Engineer: The surface this antibody Fv covers, on a YCII-related domain-containing protein, takes in one face of a helix, the loop after it and parts of nearby strands.

The target is: MKYAMLIFGDDREWSGLSPAEEQDAMKQVYDWYERWQPTGKIADGGAELQPRETAKTVRADGTGQPMISDGPYLELKEVIGAVVMLECDDIDEAARIAATWPLTAGMSALEVRPVMSREQL

The starting Fv is: VH: QVQLQQSGPRLVRPSQTLSLTCAISGDSKIDNTASWSWIRQSPSRGLEWLGRTYLNGRWKDDYAVSVKSRITVNPDTSRNQFTLQLNSVTPEDTALYYCARSILVFGMPTSLFTYWGQGTLVTVSS VL: QSALTQPASVSGSPGQSITISCTGTSSDVGLLDTVSWYQQHPDKAPKVLLYEATLRKSGVSSRFSGSKSGNTASLTISGLQAEDQADYHCSSLDENGLVVFGGGTKLTVL

Backbone model:
Amino acid sequence: MKYAMLIFGDDREWSGLSPAEEQDAMKQVYDWYERWQPTGKIADGGAELQPRETAKTVRADGTGQPMISDGPYLELKEVIGAVVMLECDDIDEAARIAATWPLTAGMSALEVRPVMSREQL
Amino acid sequence: QVQLQQSGPRLVRPSQTLSLTCAISGDSKIDNTASWSWIRQSPSRGLEWLGRTYLNGRWKDDYAVSVKSRITVNPDTSRNQFTLQLNSVTPEDTALYYCARSILVFGMPTSLFTYWGQGTLVTVSS
Amino acid sequence: QSALTQPASVSGSPGQSITISCTGTSSDVGLLDTVSWYQQHPDKAPKVLLYEATLRKSGVSSRFSGSKSGNTASLTISGLQAEDQADYHCSSLDENGLVVFGGGTKLTVL
Repeated sequence: MKYAMLIFGDDREWSGLSPAEEQDAMKQVYDWYERWQPTGKIADGGAELQPRETAKTVRADGTGQPMISDGPYLELKEVIGAVVMLECDDIDEAARIAATWPLTAGMSALEVRPVMSREQL
Repeated sequence: QVQLQQSGPRLVRPSQTLSLTCAISGDSKIDNTASWSWIRQSPSRGLEWLGRTYLNGRWKDDYAVSVKSRITVNPDTSRNQFTLQLNSVTPEDTALYYCARSILVFGMPTSLFTYWGQGTLVTVSS
Repeated sequence: QSALTQPASVSGSPGQSITISCTGTSSDVGLLDTVSWYQQHPDKAPKVLLYEATLRKSGVSSRFSGSKSGNTASLTISGLQAEDQADYHCSSLDENGLVVFGGGTKLTVL
């Protein structure tokens, strides 16, 4: 079963890292992939997102017409910065794997959620 | 542990197609967590990356400009292997050929080749 | 021409430090962040030493270190040992995400 591992953080804290701090964080990300990739538990290596100011938000206005605005959906300190897809037996395994992700400045929280299957529809 | 085992002919005639196979064993599969490359080495050219295949949404292929018109790299997930086909070879294609595996980070290829095959010396001559 | 230039050879005595350079063109400045370094002994496949220009692969001696400045990445080997005699290769991703290798450097330990 697939699980989405959503990585949240303050991308301003990330961009404020010294070169040494950034390299150390990247080493931990590489180590995480090297640890889990041979186990078959990574379903999709996912995507890293650009900073929040590159986002566009689309919402319906009061008349049902689409409105496009700059920036992320919510004005929060922490925004989604990356997604990784896991292949696990259950949510508890997915959460244990996610708990090994480096929690550093700019990557402060993860949410793990089961992916909906079309066969369940 | 991941092991890459190469097989294929050591002698190919000019104008023919060079075909090599790289079989994966151990704790790894041909899947969406790694990229699968062919790299060759000769005294005159050193190491030369030829191309790769990897899965990110769909199977994607990237090829070096120098061989792009002649190369195909194919995954075979059912046999847990991938292949090189290089068409219309000349003596300049004589080299030691390696298959190599690199991890994908955030679904993107890297230049971190941790696992290599044993190498296959291919000679192109009459 | 390789997009990454290495010296053809370098030499040093046991216990010394040596540095091997890997230089891109000015258009390749971002490529230095993706540099990997490989050691290759005769009749062996390359073995990765460093990645992301400065990060050491697990199990690689701390005598191997990497740095970057401008359009040049560098591999430094301190406390040179006889077993360090090998060919050394740099690689990087180009602006299109394709892999390029440097020409290689033969290190001789005197």

Analyst: The structures and binding effects here are a prediction model's presumably reasonable guesses, not measurements. HC and LC mark the binder's heavy and light chains, each numbered sequentially.

Engineer: In CDR-H1, HC N32 hydrogen-bonds to the target's A43 backbone and rests against D44. Explain what HC N32E does to binding.

Analyst: It is predicted to impair binding. No reliable pose emerges, but the added negative charge probably repels target D44.

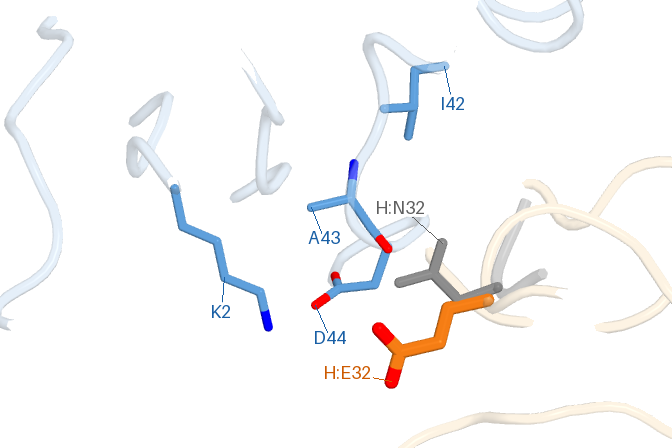
HC N32E near target A43 and D44, with the old side chain gray, the new one orange and target residues blue. Here and below, any dashes link polar atoms that lie close in one sampled model; only those that persist from model to model count as bonds in the text.

Engineer: HC F106 in CDR-H3 nestles against target A47, E48, A82, V84 and W101, and its backbone hydrogen-bonds to target Y33. What is the expected affinity change for HC F106R?

Analyst: A decrease, with no dependable placement. This largely nonpolar pocket likely accommodates a charge poorly.

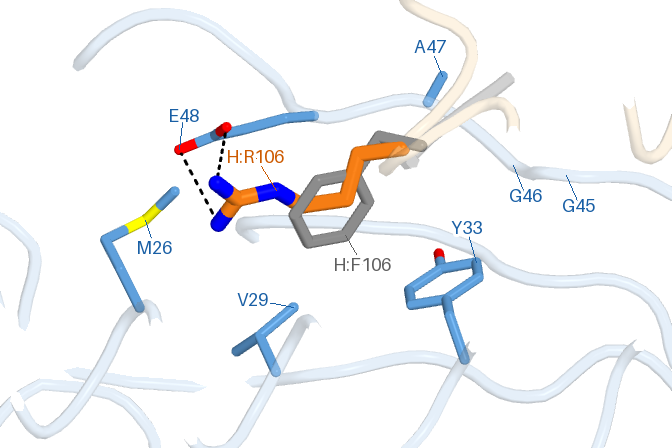
HC F106R with target Y33, A47 and E48.

Engineer: HC G107 in CDR-H3 shares a backbone-to-backbone hydrogen bond with target G45. Would you classify HC G107E as affinity-enhancing, affinity-reducing or neutral?

Analyst: Neutral, as modelled. Glutamate lies along target D44, G45 and G46, hydrogen-bonding to both glycine backbones, while LC L55 picks up target M26. Charge repulsion from D44 may offset those gains.

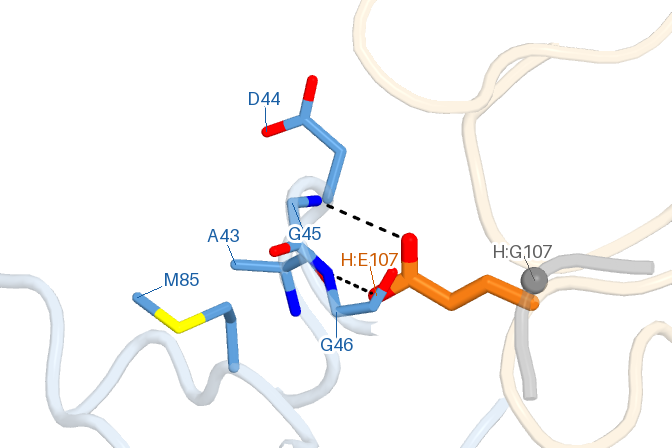
HC G107E beside target D44, G45 and G46.

Engineer: LC T54 in CDR-L2 touches and hydrogen-bonds to target Q23. How's binding affected by LC T54S?

Analyst: It isn't, really, in the prediction. Serine keeps the hydrogen bond and loses the packing, suggesting that threonine's methyl group adds little.

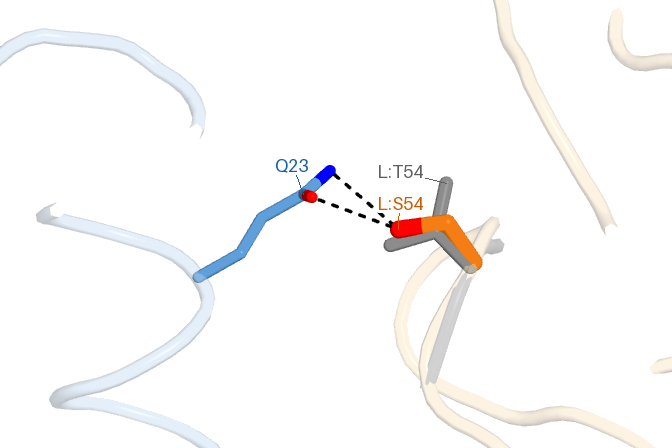
LC T54S next to target Q23.

Engineer: Back to HC F106, in its pocket by target A82, V84 and W101. Tell me if HC F106L compromises binding.

Analyst: Yes, predicted binding is compromised, and the pose is uncertain. Since leucine and arginine both fall short, the pocket seems to need the ring's size and shape as well as its hydrophobicity.

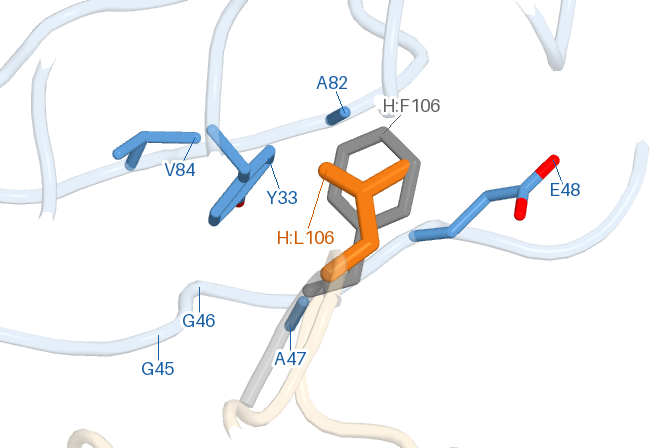
HC F106L with target Y33, A47, A82 and V84.

Engineer: HC T110 in CDR-H3 leans on target Y30. What does HC T110G do to binding?

Analyst: It impairs modelled binding and leaves the new contacts unclear. Glycine removes the side chain and may also make the loop too flexible.

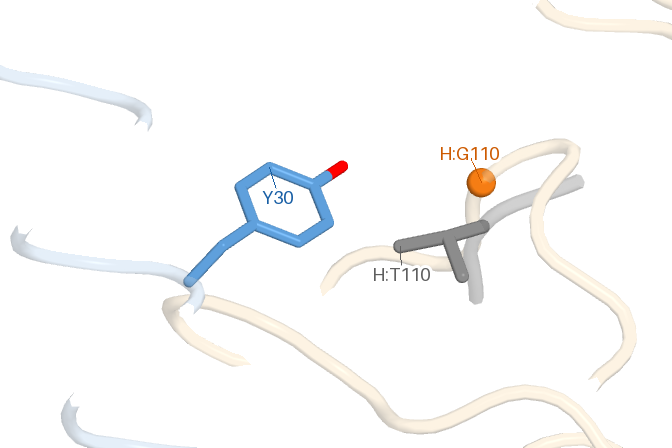
HC T110G beside target Y30.

Engineer: HC I103 in CDR-H3 sits against Y33 and E34 on the target helix. What affinity change is expected for HC I103E?

Analyst: A decrease. There is no trustworthy pose, but the likely cost is trading nonpolar packing for an acid beside target E34.

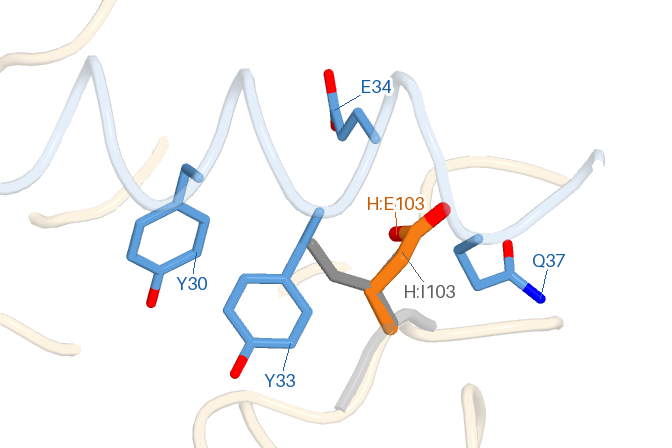
HC I103E, laid onto the earlier design's pose, with target Y30, Y33, E34 and Q37.

Engineer: HC S28 in CDR-H1 has no consistent contact with the target. Classify the HC S28G variant.

Analyst: Predicted neutral. Glycine makes no lasting contact either, so the serine side chain appears dispensable in this baseline.

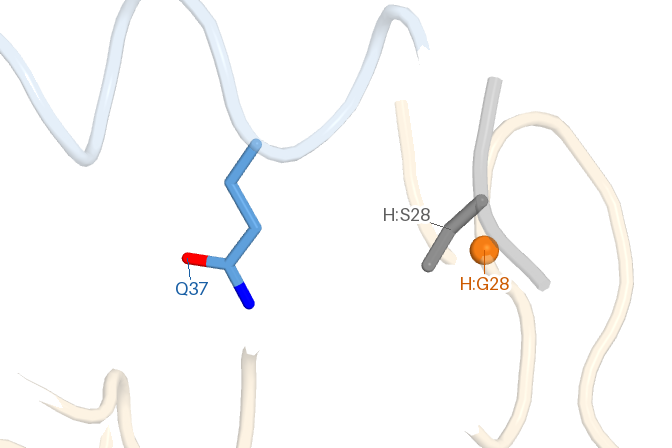
HC S28G with target Q37.

Engineer: At that same unengaged serine, how's binding affected by HC S28T?

Analyst: Hardly at all, as computed. Threonine also finds no regular partner, though LC L55 gains contact with target M26. The position seems to tolerate small residues.

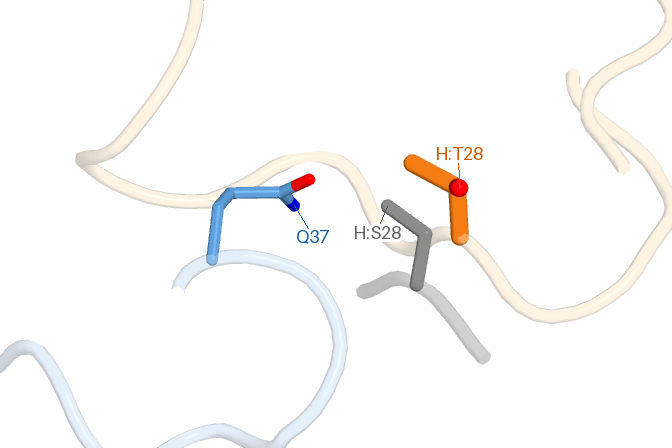
HC S28T with target Q37.

Engineer: The framework residue LC Y51 lies against target Y30. Does LC Y51Q compromise binding?

Analyst: It is predicted to, and no convincing pose appears. Glutamine probably cannot replace the contact between aromatic rings. The starting design remains the baseline.

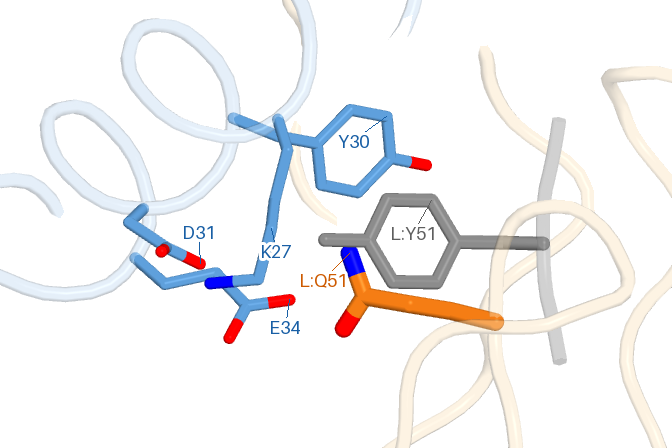
LC Y51Q with target K27, Y30, D31 and E34.

Engineer: HC M108 in CDR-H3 has no stable target contact. Explain what HC M108R does to binding.

Analyst: It enhances predicted binding and becomes the baseline. Arginine forms a salt bridge with target E48. In CDR-H2, HC L55 now meets target D44, and HC N56 hydrogen-bonds to the target's G45 backbone. A positive charge plausibly suits this acidic stretch and helps the neighboring loop settle.

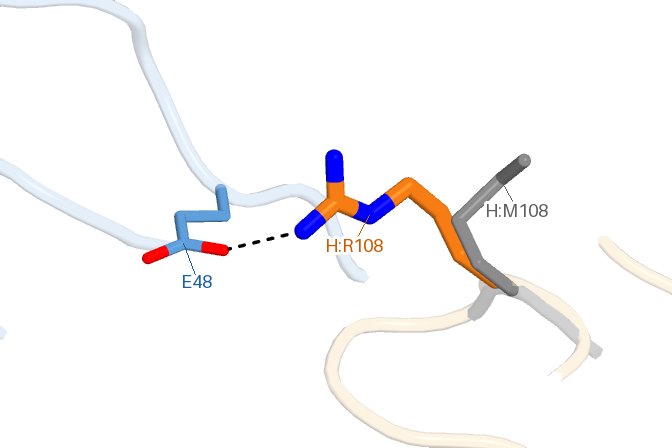
HC M108R with target E48.

Engineer: In this baseline, HC I103 touches target Y30, Y33 and E34. What is the expected affinity change for HC I103D?

Analyst: A large decrease, without a credible pose. Like glutamate, aspartate presumably repels target E34, and it offers even less nonpolar surface to the tyrosines.

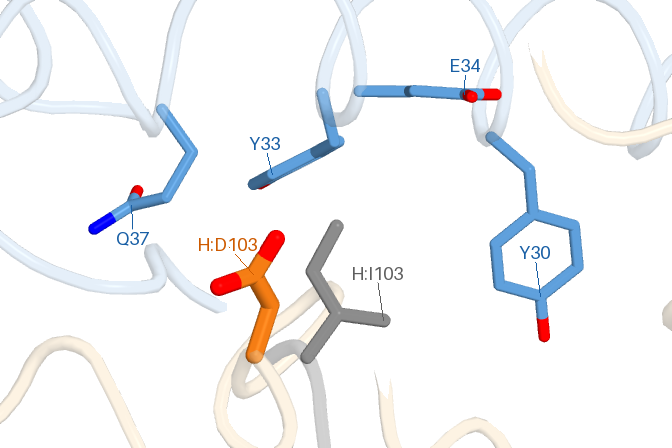
HC I103D with target Y30, Y33, E34 and Q37.

Engineer: HC R108 has that salt bridge to target E48. How would you classify HC R108K?

Analyst: Neutral in the prediction, so arginine stays. Lysine holds no persistent target contact, which suggests that positive charge in the area matters more than the particular bridge.

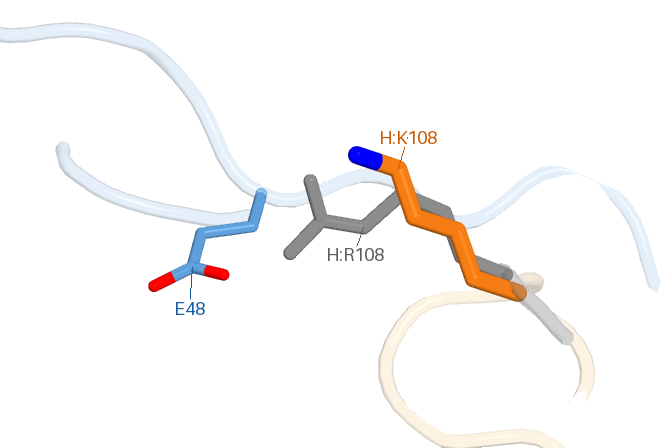
HC R108K with target E48.

Engineer: HC A34 in CDR-H1 makes no regular target contact. How's binding affected by HC A34G?

Analyst: Very positively, as modelled, making this the new baseline. The glycine only grazes target Q37. Elsewhere, HC S28 hydrogen-bonds to the backbone of target P38, HC T33 rests on that proline, and HC R101 gains a salt bridge with target E34, while HC T110 leaves target Y30. Glycine's own contact cannot explain the gain; removing the methyl group may let the loops reseat.

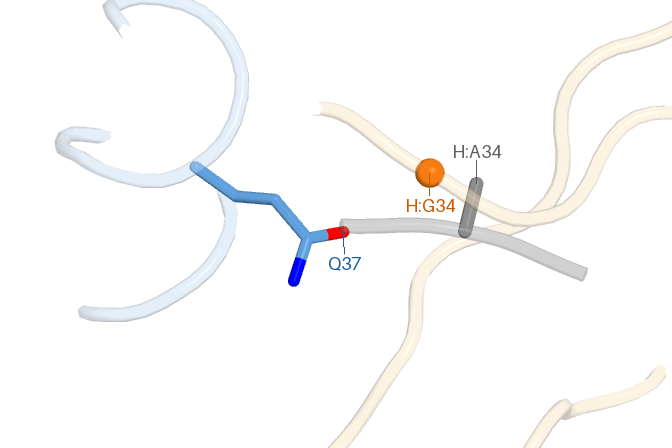
HC A34G with target Q37.

Engineer: LC L55 in CDR-L2 lies across target Q23, M26 and K27. Tell me if LC L55I compromises binding.

Analyst: No, predicted binding is intact, and the baseline keeps its leucine. Isoleucine touches the same residues, although LC R56 loses a backbone hydrogen bond to target K27. Either aliphatic shape seems to fit.

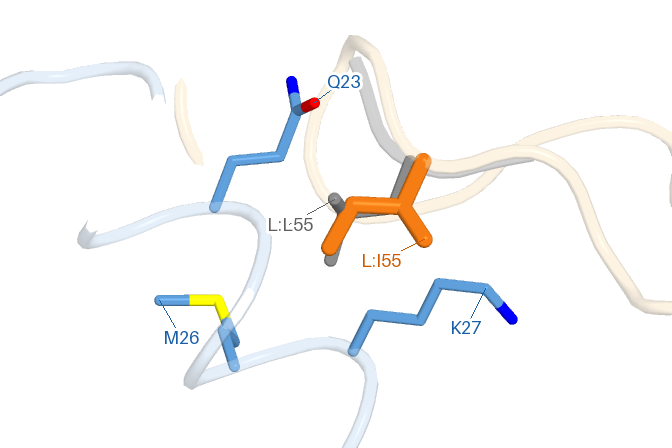
LC L55I with target Q23, M26 and K27.

Engineer: Which design is best overall?

Analyst: The one with the substitutions HC A34G/M108R, which is predicted to bind far better than the start.

Its sequence is: VH: QVQLQQSGPRLVRPSQTLSLTCAISGDSKIDNTGSWSWIRQSPSRGLEWLGRTYLNGRWKDDYAVSVKSRITVNPDTSRNQFTLQLNSVTPEDTALYYCARSILVFGRPTSLFTYWGQGTLVTVSS VL: QSALTQPASVSGSPGQSITISCTGTSSDVGLLDTVSWYQQHPDKAPKVLLYEATLRKSGVSSRFSGSKSGNTASLTISGLQAEDQADYHCSSLDENGLVVFGGGTKLTVL

Its interface is modelled with confidence, although the earlier contacts of HC N32, HC G107, HC R108 and LC T54 do not appear in that final model.

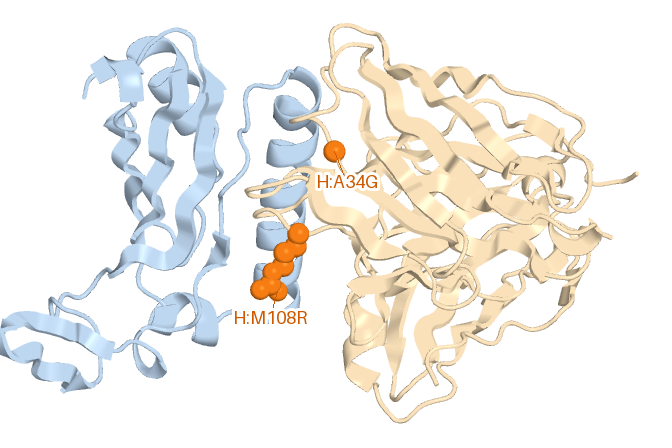
The whole final complex, with the target pale blue, the binder pale orange and HC A34G/M108R as orange spheres.

Engineer: What does this target want from a binder?

Analyst: The predictions favor an aromatic and aliphatic core. That means phenylalanine at HC 106 for the pocket by target A82, V84 and W101, a nonpolar residue like HC I103 against target Y33, and the ring of LC Y51 on target Y30. HC V105 and HC L112 add packing on the helix, while HC R101 and LC K57 pair with target E34, though no variant tests those four.

Around that core, they favor glycine at HC 34, a positive charge at HC 108, and leucine or isoleucine at LC 55. They disfavor acids at HC 32 and HC 103, near the target's own D44 and E34, as well as glycine at HC 110 and loss of the ring at HC 106 or LC 51.